# An antibody Fv against the PpiC domain of PrsA 1

The target is the PpiC domain of foldase protein PrsA 1 from *Lactiplantibacillus plantarum*.

Target sequence: EPKVTVQHILVAKSATADKVLDALKKDSSQANFTKLAKKYSTDTTTKNDGGKLSAFDNTNTSYSSKFLTAAFKLKNGEYTTSAVKTSNGYEIIRMIK

Starting Fv, numbered sequentially along each chain: VH: EVQLQQSGPELVKPGASVKMSCKASGYTFDDDFSHWVKQKPGQGLEWIGFIIPDTGVTKYNEKFKGKATLTSDKSSSTAYMELSSLTSKDSAVYYCARISDEINAIAYWGQGTTLTVSS VL: DVLMTQTPLSLPVSLGDQASISCRSSQSLKDSYGGYRLEWYLQKPGQSPKLLIYKSSNKLSGVPDRFSGSGSGTDFTLKISRVEAEDLGVYYCFQLVHSPPTFGGGTKLEIK

The predicted pose of the binder on its target:
């Protein structure tokens, strides 16, 4: 199964997700996403590495189906333009490769 | 509110195939994992595999590759499992089950389909 | 495959007793978010499994307060503070972190 590498920002409140999305509208670069992850993400395992996750395929059951579906729809450099609600909070996801 | 309705019991002879169904209501069918689980009489639970109905992506427990085939029909909100080359070892109750997105855990289970393989 | 070992296999109790069921996994159940994705189910005779606890310690809405889950890493516990007749059945732990997802072998809670 094809694998993707993404970066993500996890936040607890939809209002915080809106702030991150507003900033990404102005600058959707990987560098800006990395800054936003360090500033806003509640995922302590990835926030200081730009929100970068290990590569995964679309059958990886450790992620929610909503997360996988959103991630695999993205083309390189694209990000989820609305927050993805999961059991861990609100996710914003950007495709790296 | 979420309901999974499975097809009725099956009594079949060895060597045959069977296709059972799991119809979902009360949620969006196309975004969720549809899991299948086997339970032999008086025994524990064994994961068979899943299908993601929206994409058709499947994953199988290695023990069930070649035995089980998972398909789905988005228009009818129904997942299917076909079991082939049946033997008495396939006699069991088979459950379909779905993730609750709110908790990311399997919270919705069908009532089970009893399969009896008898010569 | 991740082995899920439950102890005890059979747990005879009197009504009103405290019950404690252990689940040990052969690998850490830590997910990418830093939590432990371990689920507990109760299956009563003739019924489908019913989810009680998710993410090791979160009680599903509608599950009585006498149930609690705890643990981390590879060691997890389900406790019932005062067993009632409706609690009898087989308890299973389950992991959905590693492929393939696997169940524990079950713990039968039954009357002495």
């Amino acid at each position: 199964e094809p694998k993707v590498t993404v970066q993500h920002i996890l936040v607890a409140k939809s209002a915080t997700a809106d702030k991150v999305l507003d900033a990404l509208k102005k600058d959707s670069s990987q560098a800006n996403f990395t800054k936003l992850a360090k500033k806003y993400s509640t995922d302590t395992t990835t926030k200081n590495d730009g929100g970068k996750l290990s590569a995964f395929d679309n059958t990886n059951t450790s992620y929610s189906s909503k997360f996988l579906t959103a991630a695999f729809k993205l083309k390189n450099g694209e990000y989820t333009t609305s927050a993805v609600k999961t059991s861990n909070g609100y996710e914003i996801i950007r495709m790296i490769k | 509110e979420v309901q999974l309705q499975q097809s009725g019991p099956e009594l079949v002879k060895p060597g045959a195939s069977v296709k059972m169904s799991c119809k979902a209501s009360g949620y969006t069918f196309d975004d969720d994992f549809s899991h299948w689980v086997k339970q032999k009489p008086g025994q524990g639970l064994e994961w068979i595999g899943f299908i993601i109905p929206d994409t058709g992506v499947t994953k199988y427990n290695e023990k069930f590759k070649g035995k089980a085939t998972l398909t789905s029909d988005k228009s009818s909100s129904t997942a299917y499992m076909e079991l082939s080359s049946l033997t008495s070892k396939d006699s069991a109750v088979y459950y379909c089950a779905r993730i609750s997105d709110e908790i990311n855990a399997i919270a919705y289970w069908g009532q089970g389909t009893t399969l009896t393989v008898s010569s | 495959d991740v082995l899920m070992t439950q102890t005890p296999l059979s747990l005879p109790v009197s009504l009103g007793d405290q019950a404690s069921i252990s689940c040990r996994s052969s690998q850490s159940l830590k997910d990418s978010y830093g939590g432990y994705r371990l689920e507990w189910y109760l299956q009563k005779p003739g019924q489908s499994p019913k989810l009680l606890i998710y993410k090791s310690s979160n009680k599903l809405s509608g599950v009585p307060d006498r149930f609690s889950g705890s643990g981390s890493g590879t060691d997890f516990t389900l406790k019932i503070s005062r067993v009632e007749a409706e609690d009898l059945g087989v308890y299973y732990c389950f992991q959905l972190v590693h492929s393939p997802p696997t169940f524990g072998g079950g713990t039968k809670l039954e009357i002495k």

All structures here are predicted, and every statement about binding comes from evaluating those models rather than from measurement.

## The target helix and strands

VH D54Y leaves predicted affinity about level. Asp54, in CDR-H2, only grazes Thr69 of the target helix, and tyrosine finds no stable partner, so the position seems peripheral. The starting design remains the incumbent.

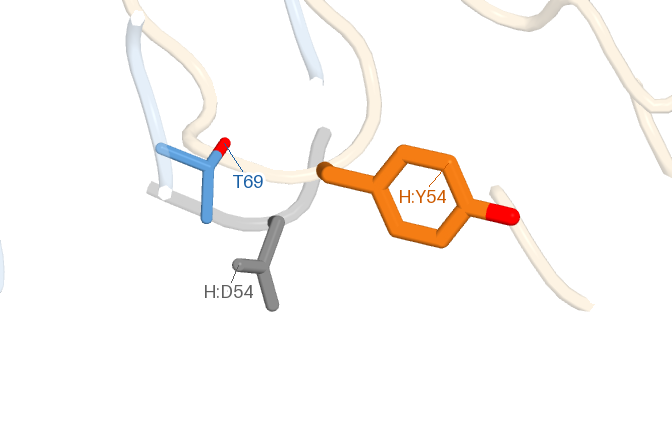
VH D54Y near target Thr69, with the old side chain in gray, the new one in orange and target residues in blue. In every panel, a dashed line is a polar contact in that particular model; a bond that most other predictions lack is treated as absent in the text.

With VH F33L + VL Y33K, computed binding goes down sharply. In the incumbent, VH Phe33 lies against target Ser65 and Leu68, while VL Tyr33 packs against target Leu10, Asn88 and Glu91 and hydrogen-bonds to Glu91. The variant has no reliable pose. Losing two aromatic surfaces is a plausible cause, but their shares cannot be separated.

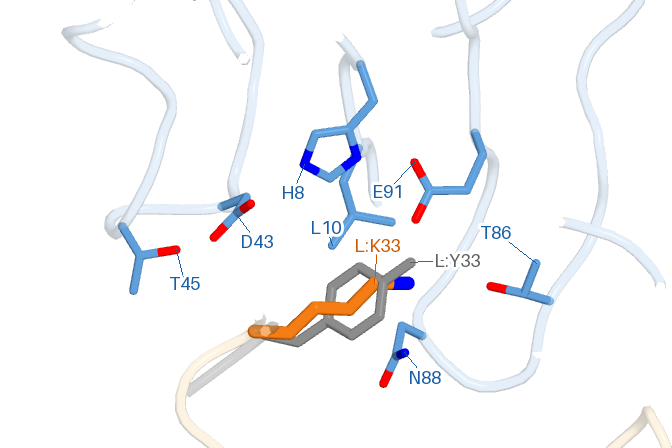
VL Y33K, laid onto the earlier design's pose, near target His8, Leu10, Asn88 and Glu91.

## The VL loops

VL S32Y makes little difference to predicted affinity. Ser32, in CDR-L1, rests against target Tyr63, and tyrosine extends that contact to Ser62. The site evidently has room for a ring without rewarding it, and serine stays.

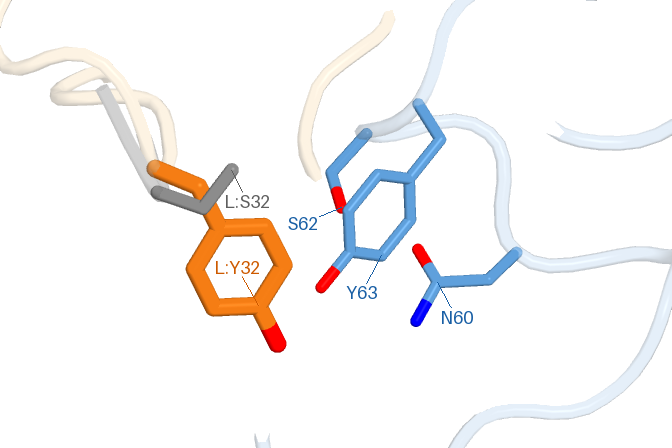
VL S32Y beside target Ser62 and Tyr63.

Computed binding also holds steady with VL R37K, which is not retained. Arg37 hydrogen-bonds to the backbone of target Thr61 and Ser62, whereas lysine hardly reaches either. Those bonds may contribute little, or the preserved positive charge may suffice.

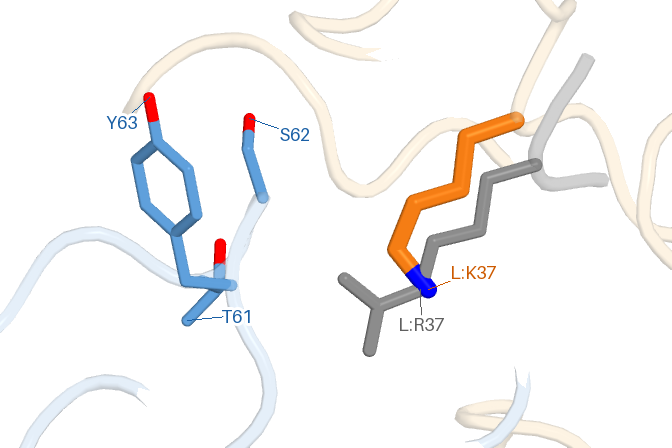
VL R37K beside target Thr61, Ser62 and Tyr63.

Predicted affinity falls with VL Y33L + R37Y. Leucine lacks the ring and hydroxyl through which Tyr33 engages target Glu91, and tyrosine replaces the arginine that bonds to the target backbone. No dependable pose emerges. Both weakened variants so far lack Tyr33, which suggests that it matters, although neither isolates it.

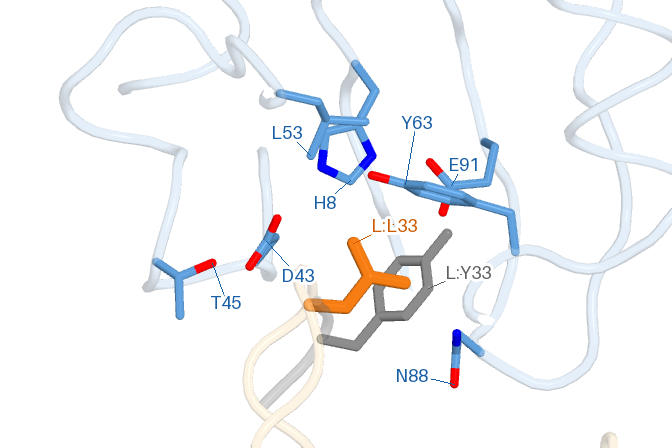
VL Y33L near target His8, Tyr63, Asn88 and Glu91.

VL S32E + P101F raises predicted affinity and becomes the incumbent. Glu32 covers target Ser62 as well as Tyr63. In CDR-L3, Phe101 packs against target Thr61, where proline had no lasting contact. Meanwhile, VL Leu96 stops packing on Thr61, and VH Asn104 on target Ser64. A ring suits threonine's methyl group, but either substitution could account for the gain.

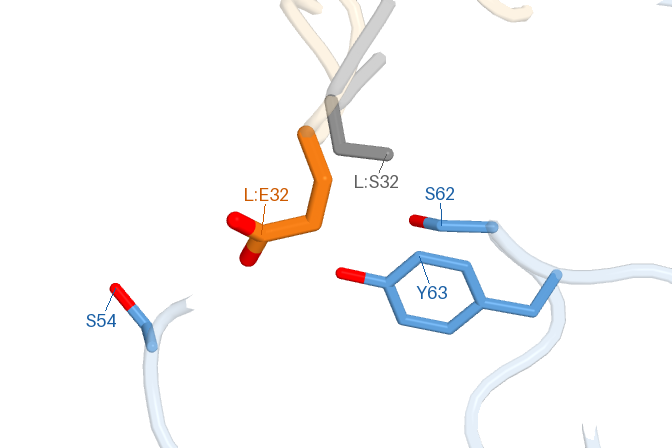
VL S32E near target Ser54, Ser62 and Tyr63.

## CDR-H1 and CDR-H2

VH F50Y sends computed binding far down. Phe50, in CDR-H2, sits against Thr59 and Thr61 of a target loop, and the tyrosine variant cannot be placed with confidence. Only a hydroxyl is added, so the site may be too tight for it or leave it without a polar partner.

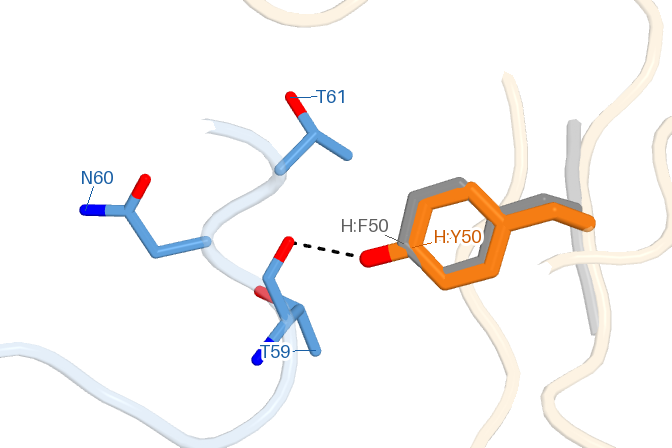
VH F50Y beside target Thr59, Asn60 and Thr61.

For VH D32W + F50G, predicted affinity falls steeply. The incumbent's Asp32, in CDR-H1, hydrogen-bonds through its main chain to target Ser65. Tryptophan adds bulk there, while glycine removes the ring that meets target Thr59 and Thr61. Either could be disruptive, and the uncertain pose cannot distinguish them.

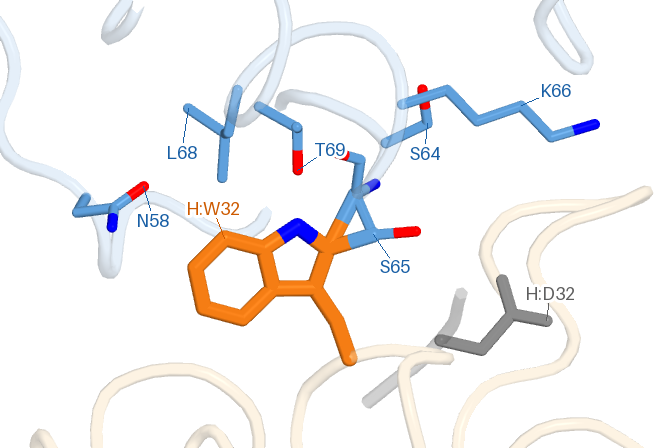
VH D32W near target Ser64, Ser65, Lys66 and Leu68.

Computed binding goes down with VH D32H. Histidine loses the main-chain bond and only brushes target Ser65, and VH Lys59 loses its hydrogen bond to target Thr59. A small, acidic side chain may fit the start of the helix better than a ring does.

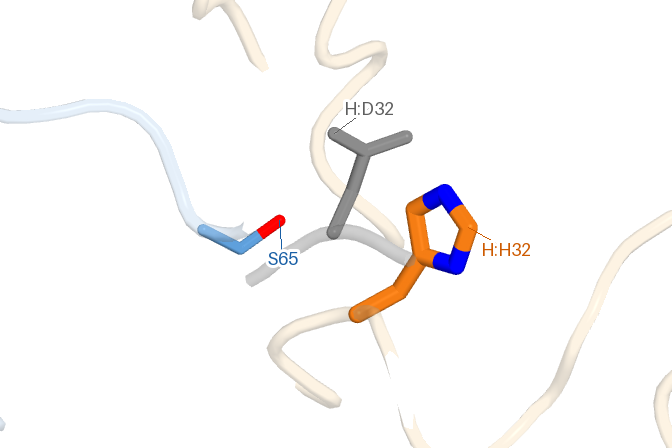
VH D32H beside target Ser65.

VH D54I has no appreciable effect on predicted affinity and is not kept. Like aspartate, isoleucine merely skims target Thr69. Acidic, aromatic and aliphatic residues thus perform alike, as expected at the rim of an interface.

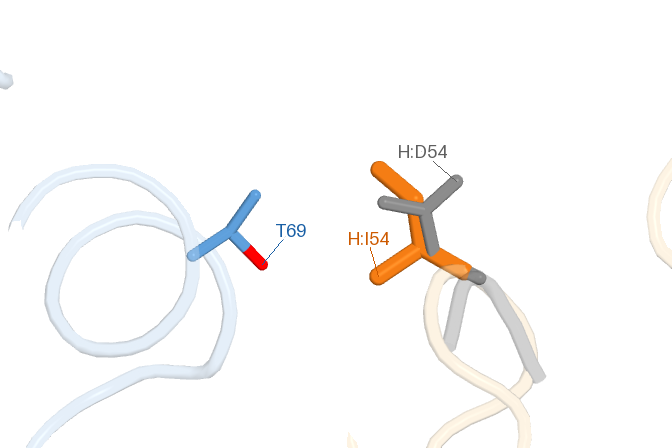
VH D54I near target Thr69.

Predicted affinity rises with VH D30Y, the new incumbent. Asp30 has no persistent contact, but tyrosine packs against target Lys66, plausibly using the lysine's nonpolar stem. Elsewhere, VH Asn104 gains a hydrogen bond to the backbone of target Ser62, and VH Lys59 stops packing against target Thr59.

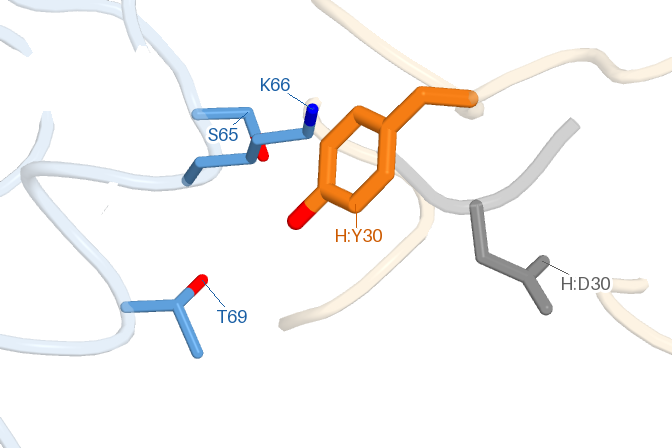
VH D30Y near target Ser65, Lys66 and Thr69, with the old binder laid onto the new pose.

VH Y30N lowers computed binding. Asparagine loses the contact with target Lys66, and renewed packing of VH Lys59 on target Thr59 does not compensate. Since neutral asparagine fails to match tyrosine, the earlier gain probably reflects the ring rather than simple removal of a charge. Tyr30 stays.

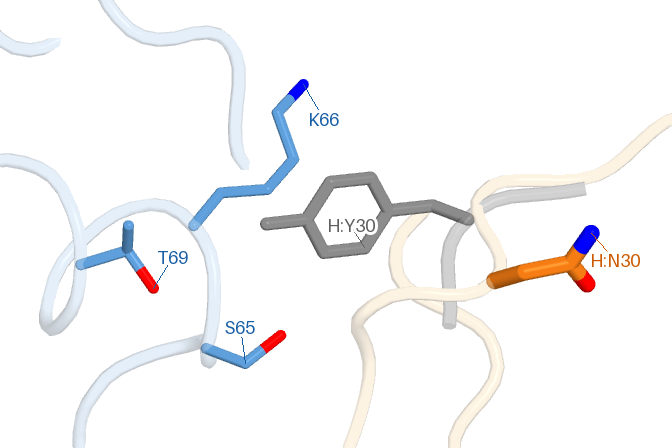
VH Y30N near target Ser65, Lys66 and Thr69.

With VH D31L, computed binding goes up, and the variant takes over as incumbent. Asp31 by now only grazes target Ser65, and leucine has no steady contact, so the effect appears indirect. VH Phe33 trades target Leu68 for Ser64, and VH Lys59 again packs on target Thr59. VL Glu32 gains a main-chain bond to target Thr45 but stops packing on Ser62. Even VH Tyr30 leaves target Lys66, suggesting that the Fv settles differently.

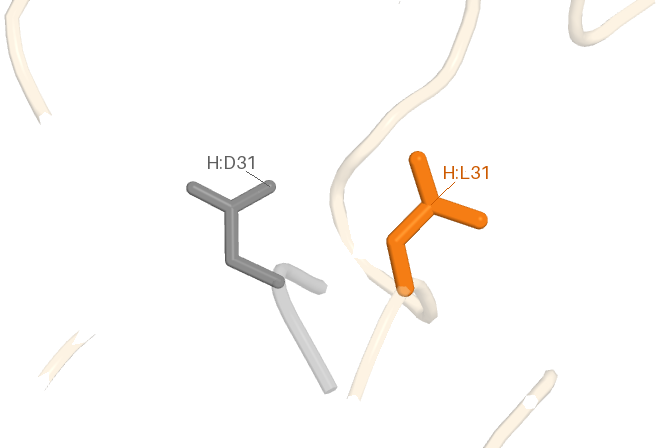
VH D31L, with the old binder laid onto the new pose and no target residue close enough to be drawn.

## Around target Ser87 and Asn88

VL G35N increases predicted affinity and is carried forward. Gly35, in CDR-L1, has no stable contact, and asparagine only just reaches target Asn88. VL Tyr33 regains packing against target Glu91, while VL Arg37 loses a hydrogen bond to target Thr61. Replacing flexible glycine may steady the loop bearing Tyr33.

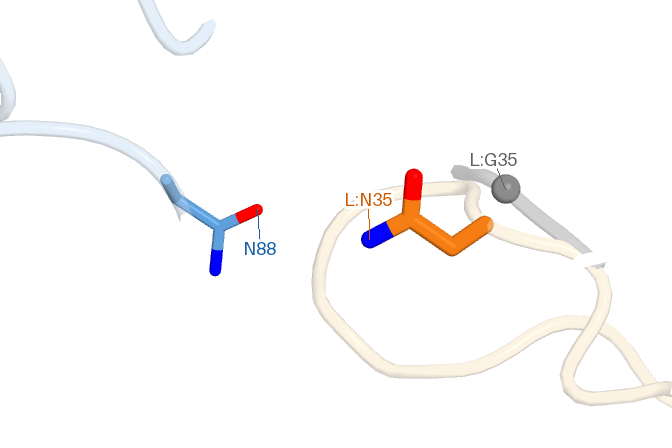
VL G35N near target Asn88.

VH I103V causes a large fall in predicted affinity. Both residues, in CDR-H3, make only glancing contact with target Ser87, which does not explain the result. Farther away, VH Asp32 loses its packing and its hydrogen bond to the backbone of target Ser65, and VH Phe33 leaves target Ser64, although VH Leu31 gains a main-chain bond to Ser65. Isoleucine's extra carbon may support the arrangement of the loops, and Ile103 stays.

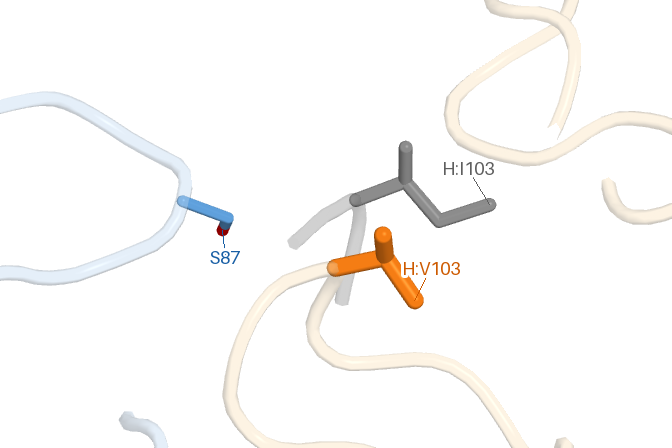
VH I103V near target Ser87.

## The interface as a whole

The best design carries VH D30Y + D31L and VL S32E + G35N + P101F. Its interface is confidently modelled, and its predicted affinity is far above that of the starting Fv.

Best design: VH: EVQLQQSGPELVKPGASVKMSCKASGYTFYLDFSHWVKQKPGQGLEWIGFIIPDTGVTKYNEKFKGKATLTSDKSSSTAYMELSSLTSKDSAVYYCARISDEINAIAYWGQGTTLTVSS VL: DVLMTQTPLSLPVSLGDQASISCRSSQSLKDEYGNYRLEWYLQKPGQSPKLLIYKSSNKLSGVPDRFSGSGSGTDFTLKISRVEAEDLGVYYCFQLVHSPFTFGGGTKLEIK

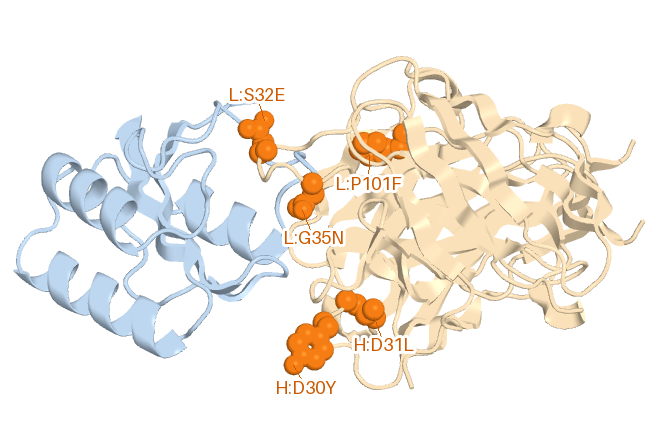
The whole final complex, with the target pale blue, the binder pale orange and side chains that differ from the start as orange spheres.

Along the target loop, the predictions favor phenylalanine at VH 50 against Thr59 and Thr61. VL Phe101 and VH Phe33 also meet Thr61, while VH Lys59 and Asn104 supply hydrogen bonds. At the helix, they favor a compact aspartate at VH 32 for target Ser65, and VH Asp101 forms a salt bridge with target Lys66. On the strands, VL Tyr33 covers target His8 and Leu10 and bonds to Glu91. Of these residues, only VH Phe50 and Asp32 are tested by single substitutions.

The models also prefer VH Tyr30, Leu31 and Ile103 and VL Asn35, despite their sparse contacts in the best design, and tolerate the alternatives tried singly at VH 54, VL 32 and VL 37. They argue against a hydroxyl at VH 50, a ring at VH 32, shortening VH Ile103 and, less certainly, removing the aromatic residue at position 33 of either chain.